Side-chain replacements in a nanobody against a glutathione synthetase domain

The target comes from a gammaproteobacterial protein that contains the N-terminal domain of prokaryotic glutathione synthetase, and the binder is a nanobody of 123 residues. All structures and binding outcomes here are computed estimates, and none has been measured.

Target sequence: MGVSLGVVMDPIADIHPAKDTTLAMLLSAQQRGWKLYYIRQNDLHVRDGVAWARMQALNVHDDLSDWFTLGESISTPLQAPMEWVL

Starting design: QVQLQESGGGLVQAGGSLRLTCALSERTLSFPAMGWFRQPPGKEREFVASLFVILNEGHYTDSVKGRFTISRDNAENTLYLQMNSLKTEDTAVYYCAASNSYNLRDPEYYDYWGQGTQVTVSS

The two are predicted to dock like this:
């Protein structure tokens, strides 16, 4: 897998992208070719000494009325490299 | 050049407490995991505690649960191990370590190690 960005945040639907730099930052990461994953804090956990995440592929769009799309939820052990935004 | 240096070890009576400090040359948020390991006299290094850094969540070997607490200080590049209710079997050299991986318990997955600090618990 290539470089991935784990985006750990409150419910994404509660974000106001016109008032928050979140969308701009995510668009920039996407332009670098990074794969984005949406993760709620409760979806990160340690099991049998290994960190796991339940995550959804995240795609963002430069459209304030429809700025994100989420893929299917998957549960997987975390692997490097993984960058994080809280 | 990640550098780790432990301090705070010493001699303490059983039932007592010690706080170990690990000074890092880099922010603790640079690592997926940080941990404490120990080597008792005549034994191999064993896992004590680790921190899943992004969640600030501690994980412990069974024999120290409820007595030891791992923590970090965001402002100081510092990892701590608070050791309470110490027992003679806790006597060991204690090592601070940092990992670039998400395996939190296996010492082979830790990339950077301090030089150790001696903890001796007398009865």
């Amino acid at each position: 897998m290539g470089v991935s960005l784990g985006v750990v945040m409150d419910p994404i639907a509660d974000i106001h992208p016109a008032k928050d730099t979140t969308l701009a930052m995510l668009l920039s990461a996407q332009q670098r070719g990074w794969k984005l994953y949406y993760i709620r804090q409760n979806d990160l956990h340690v099991r049998d000494g290994v960190a796991w995440a339940r995550m959804q592929a995240l795609n963002v769009h430069d459209d304030l009325s429809d700025w994100f799309t989420l893929g299917e939820s998957i549960s997987t052990p975390l692997q490097a490299p993984m960058e994080w935004v809280l | 050049q990640v550098q780790l240096q432990e301090s705070g070890g010493g001699l303490v009576q059983a039932g007592g407490s010690l706080r170990l400090t690990c000074a890092l040359s880099e922010r603790t948020l640079s690592f997926p995991a940080m941990g404490w390991f120990r080597q008792p006299p005549g034994k191999e290094r064993e896992f004590v505690a680790s921190l899943f850094v992004i969640l600030n969540e501690g994980h412990y070997t069974d024999s120290v649960k409820g007595r030891f607490t791992i923590s970090r200080d965001n402002a100081e590049n510092t990892l701590y191990l608070q050791m309470n209710s110490l027992k003679t079997e806790d006597t060991a050299v204690y090592y601070c370590a940092a990992s670039n991986s998400y395996n939190l318990r296996d010492p082979e997955y830790y990339d950077y190690w301090g030089q150790g600090t001696q903890v001796t618990v007398s009865s």

Residues are numbered sequentially along each chain, with no antibody numbering scheme. The starting design sits on a largely hydrophobic patch of strands and loops, which it holds with CDR2 and CDR3. In CDR2, F52, I54, L55 and H59 spread over the target's Q41, L44, V46, A51, W84 and L86. In CDR3, Y102 lies among the target's A51, L78, Q79 and W84, while L104 and R105 meet the loop at target G49.

Each design makes one replacement in the template, meaning the best design so far, and is compared with it.

Design 1. L55W replaces a CDR2 leucine that rests against the target's Q41 and L44. In the prediction, this renders the binder far less sticky toward the target. No reliable pose emerges. Tryptophan is hydrophobic too, but its broad, rigid rings probably cannot settle where the leucine fits.

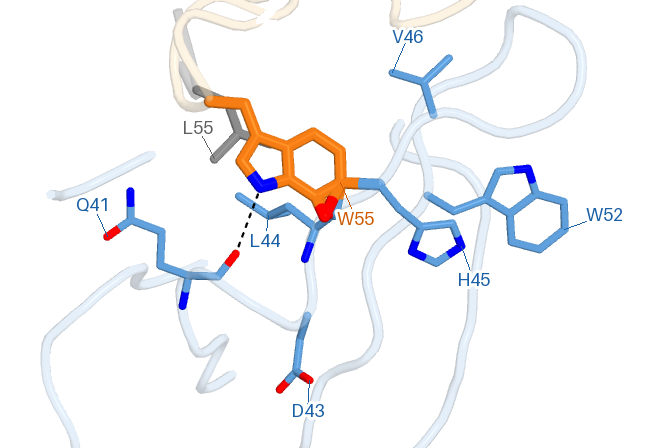
L55W beside target Q41, L44 and their neighbors, with the old side chain in gray, the new one in orange and target residues in blue. Here and below, any dashes link polar atoms that lie close in one sampled model; the text follows the consensus of the predictions, so the two can differ.

Design 2. Y102V changes the CDR3 tyrosine that touches target A51, L78, Q79 and W84, hydrogen bonds to W84 and pairs its backbone with that of A51. When valine is introduced, predicted binding declines sharply. The binder has no dependable placement. Valine likely gives up the ring's contacts while putting a branch right beside the bonded backbone.

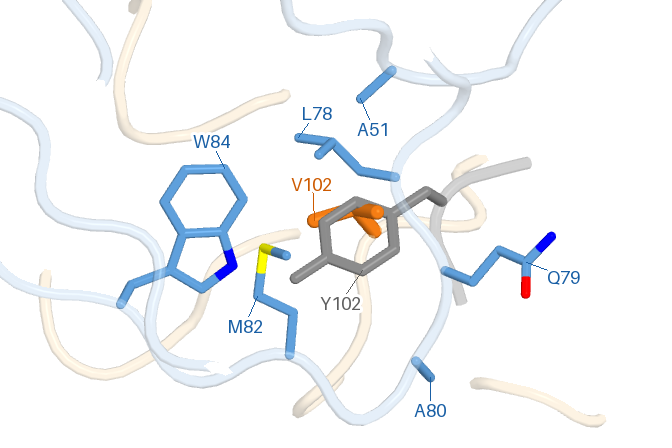
Y102V with target A51, L78, Q79 and W84.

Design 3. E57T alters a CDR2 glutamate that only grazes target V46. In terms of predicted binding, it is neither a gain nor a loss, and the template stays. The threonine makes no lasting contact, so this position seems to contribute little with either residue.

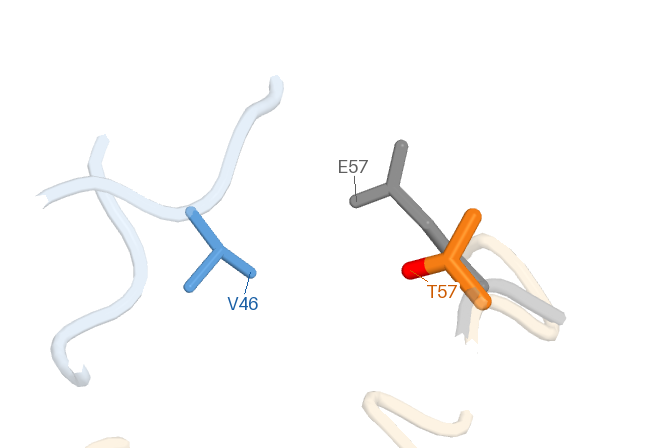
E57T near target V46.

Design 4. L104K replaces the CDR3 leucine that lies on target V46, G49 and V50 and shares a backbone hydrogen bond with G49. The lysine is predicted to make the binder much less sticky. The model cannot place it with confidence. A plausible cause is the cost of drawing a charge out of water onto a nonpolar surface.

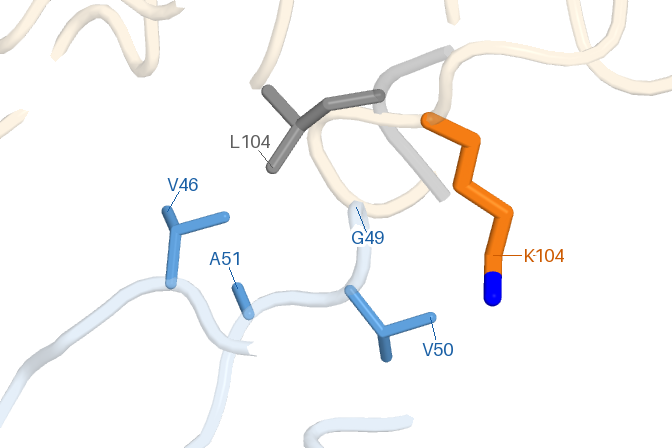
L104K laid onto the template's pose, with target V46, G49, V50 and A51.

Design 5. N103G removes the side chain of a CDR3 asparagine that just brushes target G49 and V50. With glycine in the template, computed binding falls steeply. No convincing pose remains, which such faint contacts do not explain. Glycine may loosen the loop between the binder's Y102 and L104, both of which bond to the target's backbone.

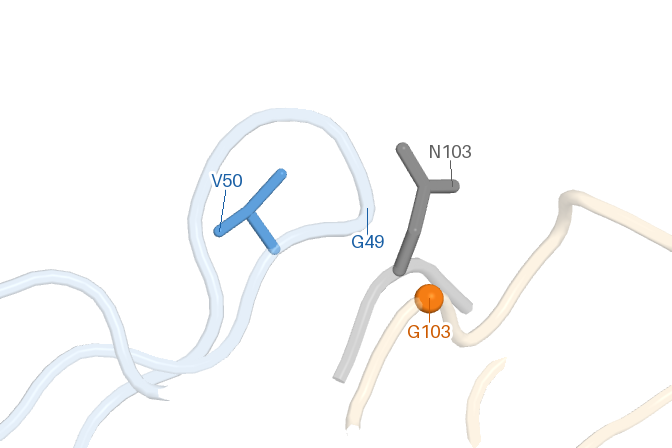
N103G near target G49 and V50.

Design 6. Y102F takes only the hydroxyl from the tyrosine that sits among target A51, L78, Q79 and W84. For predicted binding, this is a long step backward from the template. The pose becomes uncertain. Phenylalanine cannot make the side-chain hydrogen bond to target W84, and a ring in this spot may need that bond to seat properly.

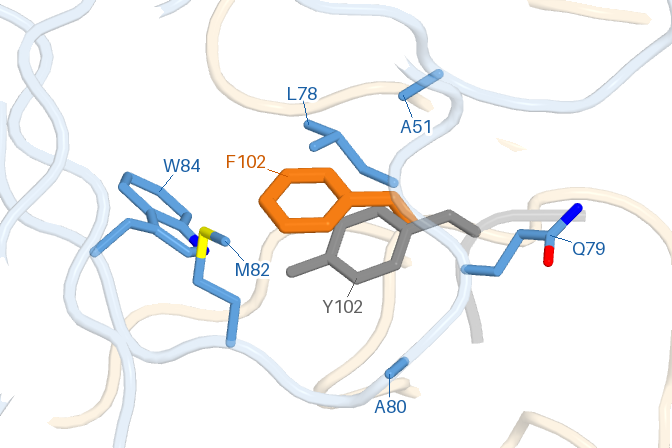
Y102F among target A51, L78, Q79 and W84.

Design 7. L55Y puts tyrosine in place of the CDR2 leucine touching target Q41 and L44. As modelled, it leaves the binder far less sticky, without a trustworthy pose. Together with the tryptophan result, this suggests that the site suits a compact aliphatic side chain better than a large ring.

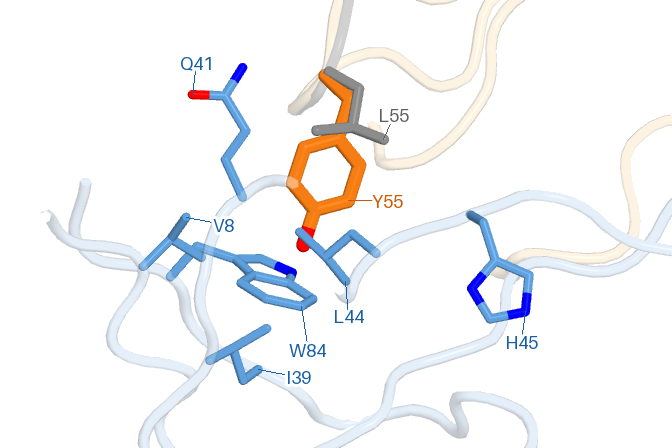
L55Y laid onto the template's pose, with target Q41, L44 and surrounding residues.

Design 8. P32L changes a CDR1 proline that has no regular contact with the target. When leucine goes into the template, predicted binding declines. The binder's placement is unclear, and no lost contact accounts for that. Perhaps the loop gives up proline's stiffness while the leucine, in this arrangement, has nothing to lean on.

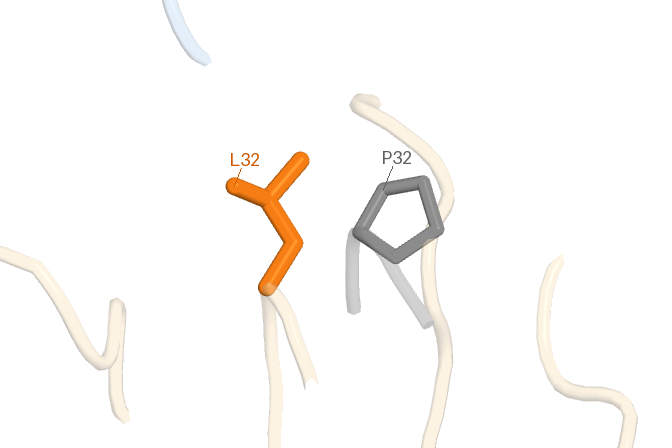
P32L, with no target residue close enough to be drawn.

Design 9. F52L shrinks the CDR2 phenylalanine that covers target L44, V46 and A51. In predicted binding, it comes out about level with the template and is not carried forward. Leucine keeps V46 and A51 but no longer reaches L44. Hydrophobic cover of moderate size appears to be enough here.

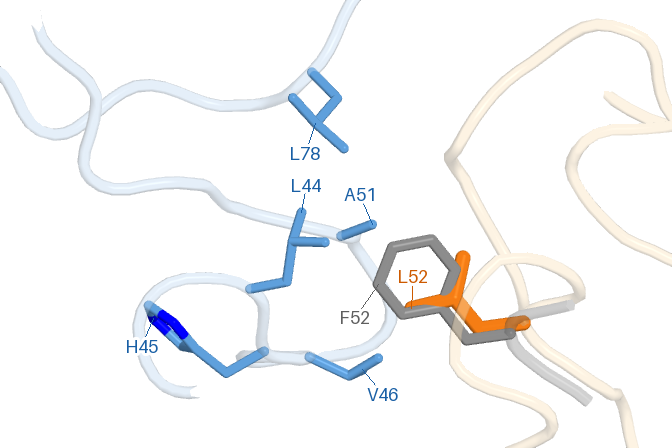
F52L with target L44, V46, A51 and L78.

Design 10. Y102W enlarges the CDR3 ring that meets target A51, L78, Q79 and W84. The prediction is a binder that is much less sticky toward the target. It finds no well-defined pose. The indole is wider than tyrosine and carries its hydrogen bond donor elsewhere, so it probably matches neither the space nor the bond to target W84.

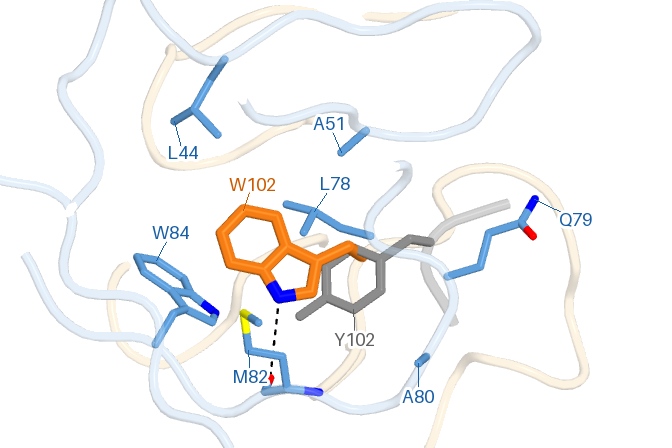
Y102W among target A51, L78, Q79, M82 and W84.

Design 11. I54F replaces the CDR2 isoleucine that rests on target W84 and L86. With phenylalanine introduced, modelled binding weakens. The complex has no reliable arrangement. An aromatic ring might seem a natural partner for the target's tryptophan, but it is probably too bulky for this gap.

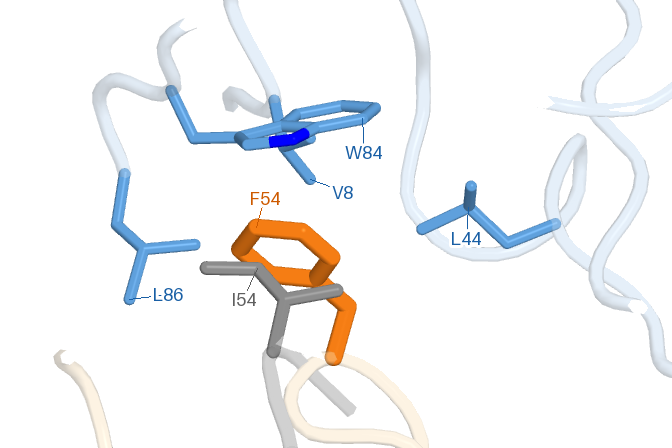
I54F with target V8, L44, W84 and L86.

Design 12. I54V trims one carbon from the same isoleucine, which touches target W84 and L86. In terms of predicted binding, this is an improvement, and it becomes the template. Valine keeps W84 and lets go of L86, so its own contacts do not explain the gain. A smaller branched side chain may let the surrounding loops sit closer, and the binder's F52 now also reaches target L78.

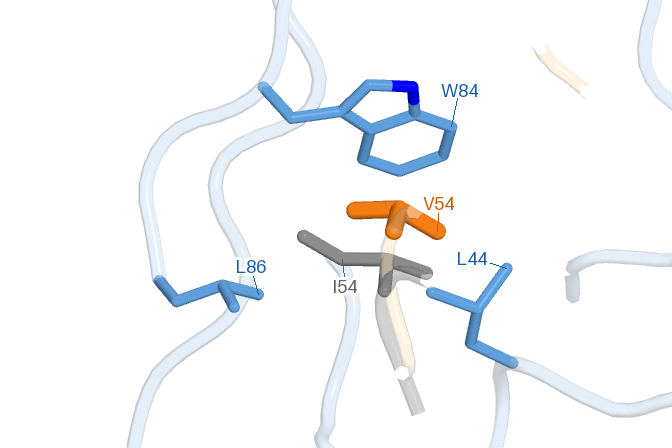
I54V with target L44, W84 and L86.

Design 13. Y102F is tried in the template carrying V54, where the tyrosine touches target A80 as well as A51, L78, Q79 and W84. It is predicted to render the binder far less sticky. Again there is no credible pose. The change in CDR2 apparently does not make up for a ring that lacks its hydrogen bond to target W84.

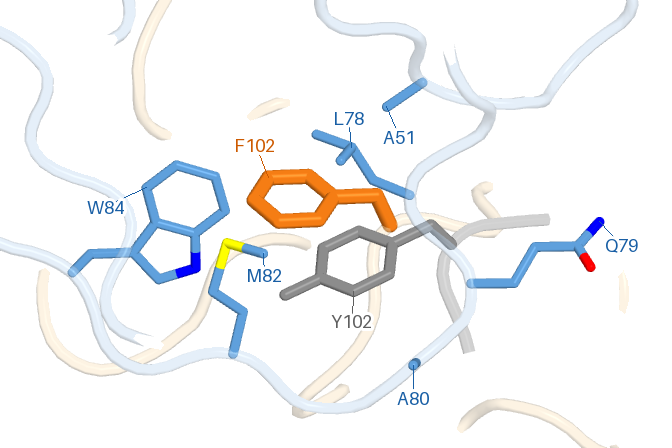
Y102F with target A51, L78, Q79, A80 and W84.

Design 14. F52W enlarges the CDR2 phenylalanine, which now lies on target L44, V46, A51 and L78. When tryptophan is introduced, computed binding drops heavily. The model settles on no firm placement. Since leucine was tolerated earlier, this hydrophobic site seems to allow a little less volume more readily than a little more.

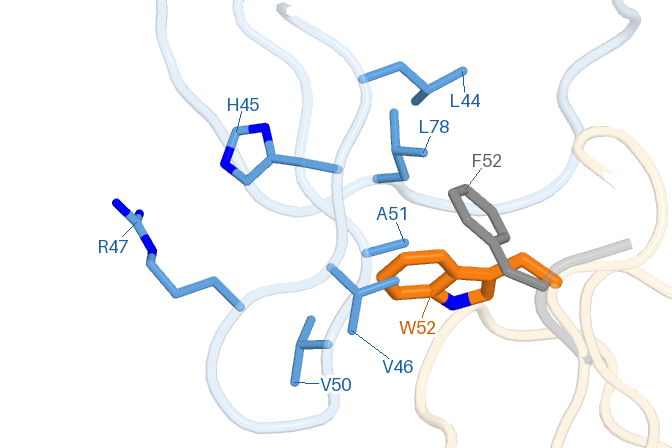
F52W laid onto the template's pose, with target L44, V46, A51 and L78.

Design 15. H59S replaces the CDR2 histidine that leans on target V46. For predicted binding, it is a step backward. Serine makes only glancing contact with V46. The histidine's flat ring probably shields that valine in a way a short polar side chain cannot.

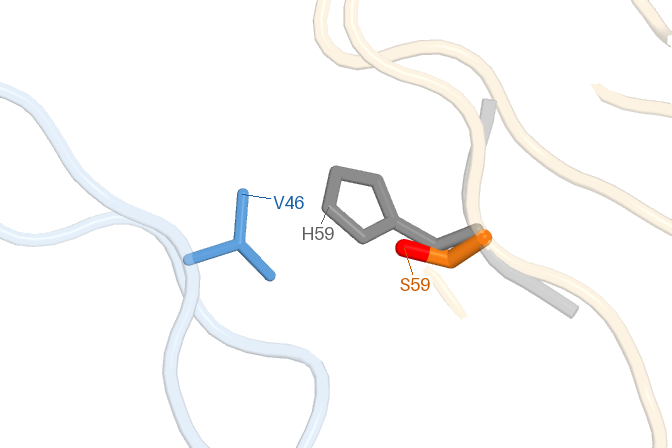
H59S beside target V46.

Design 16. V54P exchanges the CDR2 valine touching target W84 for proline. In the model, this makes the binder less sticky. Proline still touches W84, so the contacts offer no explanation. It does restrict the backbone and remove an amide hydrogen, which may bend the loop unfavorably.

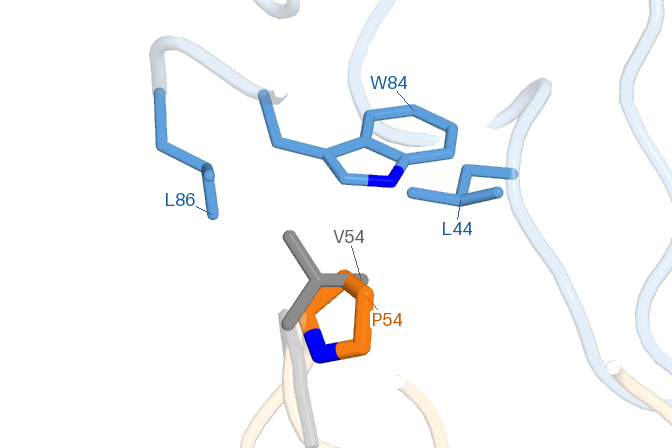
V54P with target L44, W84 and L86.

Design 17. Y102K puts lysine in place of the tyrosine lying among target A51, L78, Q79, A80 and W84. With this replacement, predicted binding declines greatly. No dependable pose is found. The long, flexible side chain likely fits poorly, and none of these neighbors offers an opposite charge.

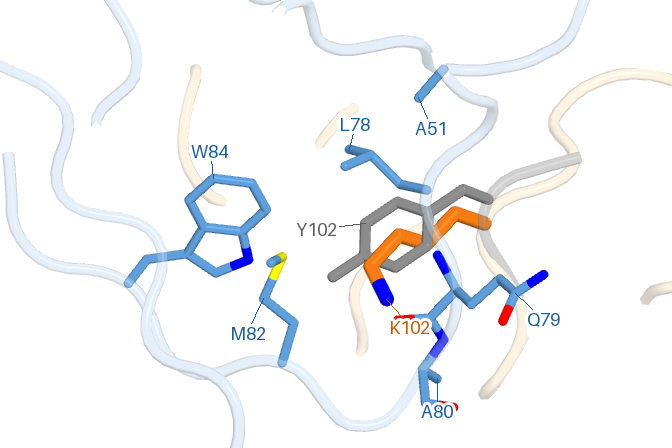
Y102K laid onto the template's pose, with target A51, L78, Q79, A80 and W84.

Design 18. Y102G removes that tyrosine's side chain altogether, the one touching target A51, L78, Q79, A80 and W84. In terms of predicted binding, it improves on the template and takes its place. The pose shifts. G102 keeps the backbone hydrogen bond to target A51 and adds one to L78. CDR1 gains contacts, with R27 forming a salt bridge to target E83 and L29 resting on target W34 and E83, while the binder's V54 leaves target W84. Glycine probably lets the backbones approach in a way that any side chain would obstruct, which would explain why it differs from valine, phenylalanine, tryptophan and lysine.

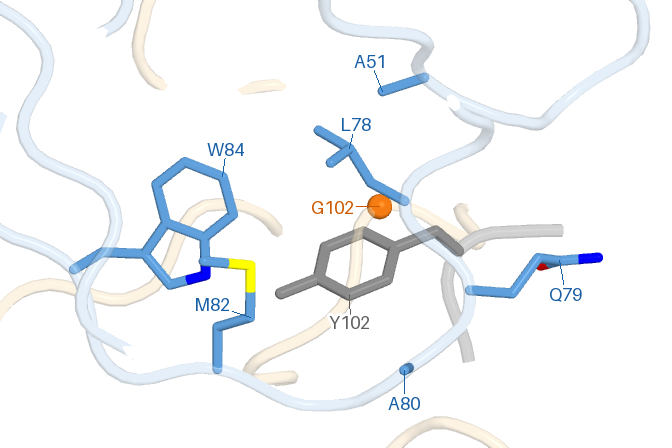
Y102G with target A51, L78, Q79 and W84.

Design 19. P32L is tried in the template carrying V54 and G102, where the CDR1 proline touches target W84. Here it is predicted to render the binder stickier, and it is kept. Leucine contacts both target L78 and W84, although the binder's V54 stops packing against target Q41 and its N103 loses a hydrogen bond to target Q79. The binder's Y102 used to touch L78 and W84, so the leucine plausibly covers surface that the tyrosine vacated. In design 8 that surface was occupied, and the same replacement lowered predicted binding.

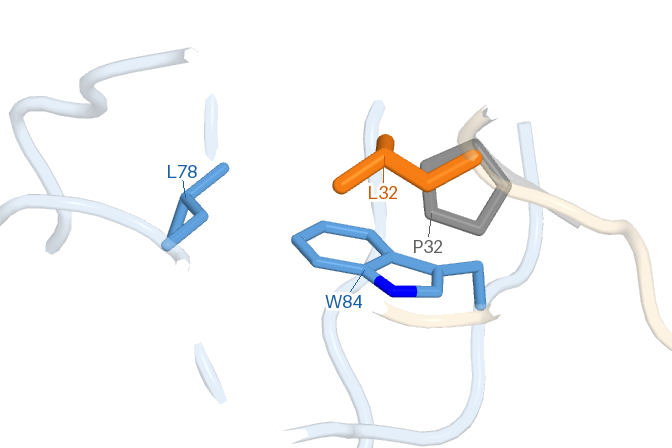
P32L with target L78 and W84.

The best design overall carries P32L, I54V and Y102G. Its predicted binding is far better than that of the starting design, and its interface is modelled with confidence.

Final design: QVQLQESGGGLVQAGGSLRLTCALSERTLSFLAMGWFRQPPGKEREFVASLFVVLNEGHYTDSVKGRFTISRDNAENTLYLQMNSLKTEDTAVYYCAASNSGNLRDPEYYDYWGQGTQVTVSS

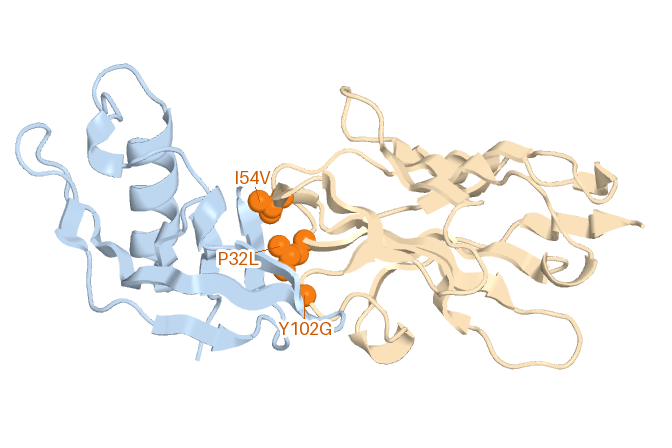
The whole final complex, with the target in pale blue, the binder in pale orange and the side chains that differ from the start as orange spheres.

What this target wants, as the predictions have it, is modestly sized hydrophobic side chains and close backbone pairing. In the binder's CDR2, they favor F52 over target L44, V46 and A51, with leucine about as good when tested. They favor L55 against target Q41 and L44, H59 on target V46, and a small branched V54, which ends up against target V8, L44 and L86.

In CDR3, they favor G102, bonded through its backbone to target A51 and L78, then N103, and a nonpolar L104 at target V46 and G49. With G102 in place, they favor L32 in CDR1 to cover target L78 and W84. The binder's R27, L29, S30 and N100 extend the modelled interface over target W34 and the stretch from P81 to L86, though none was varied.

The predictions argue against larger rings at binder positions 52, 54 and 55, proline at 54, serine at 59, glycine at 103 and lysine at 104. At 102 they disfavor every substitute tried for tyrosine except glycine, and at 32 they favor leucine only in the shifted pose, where it has target surface to reach.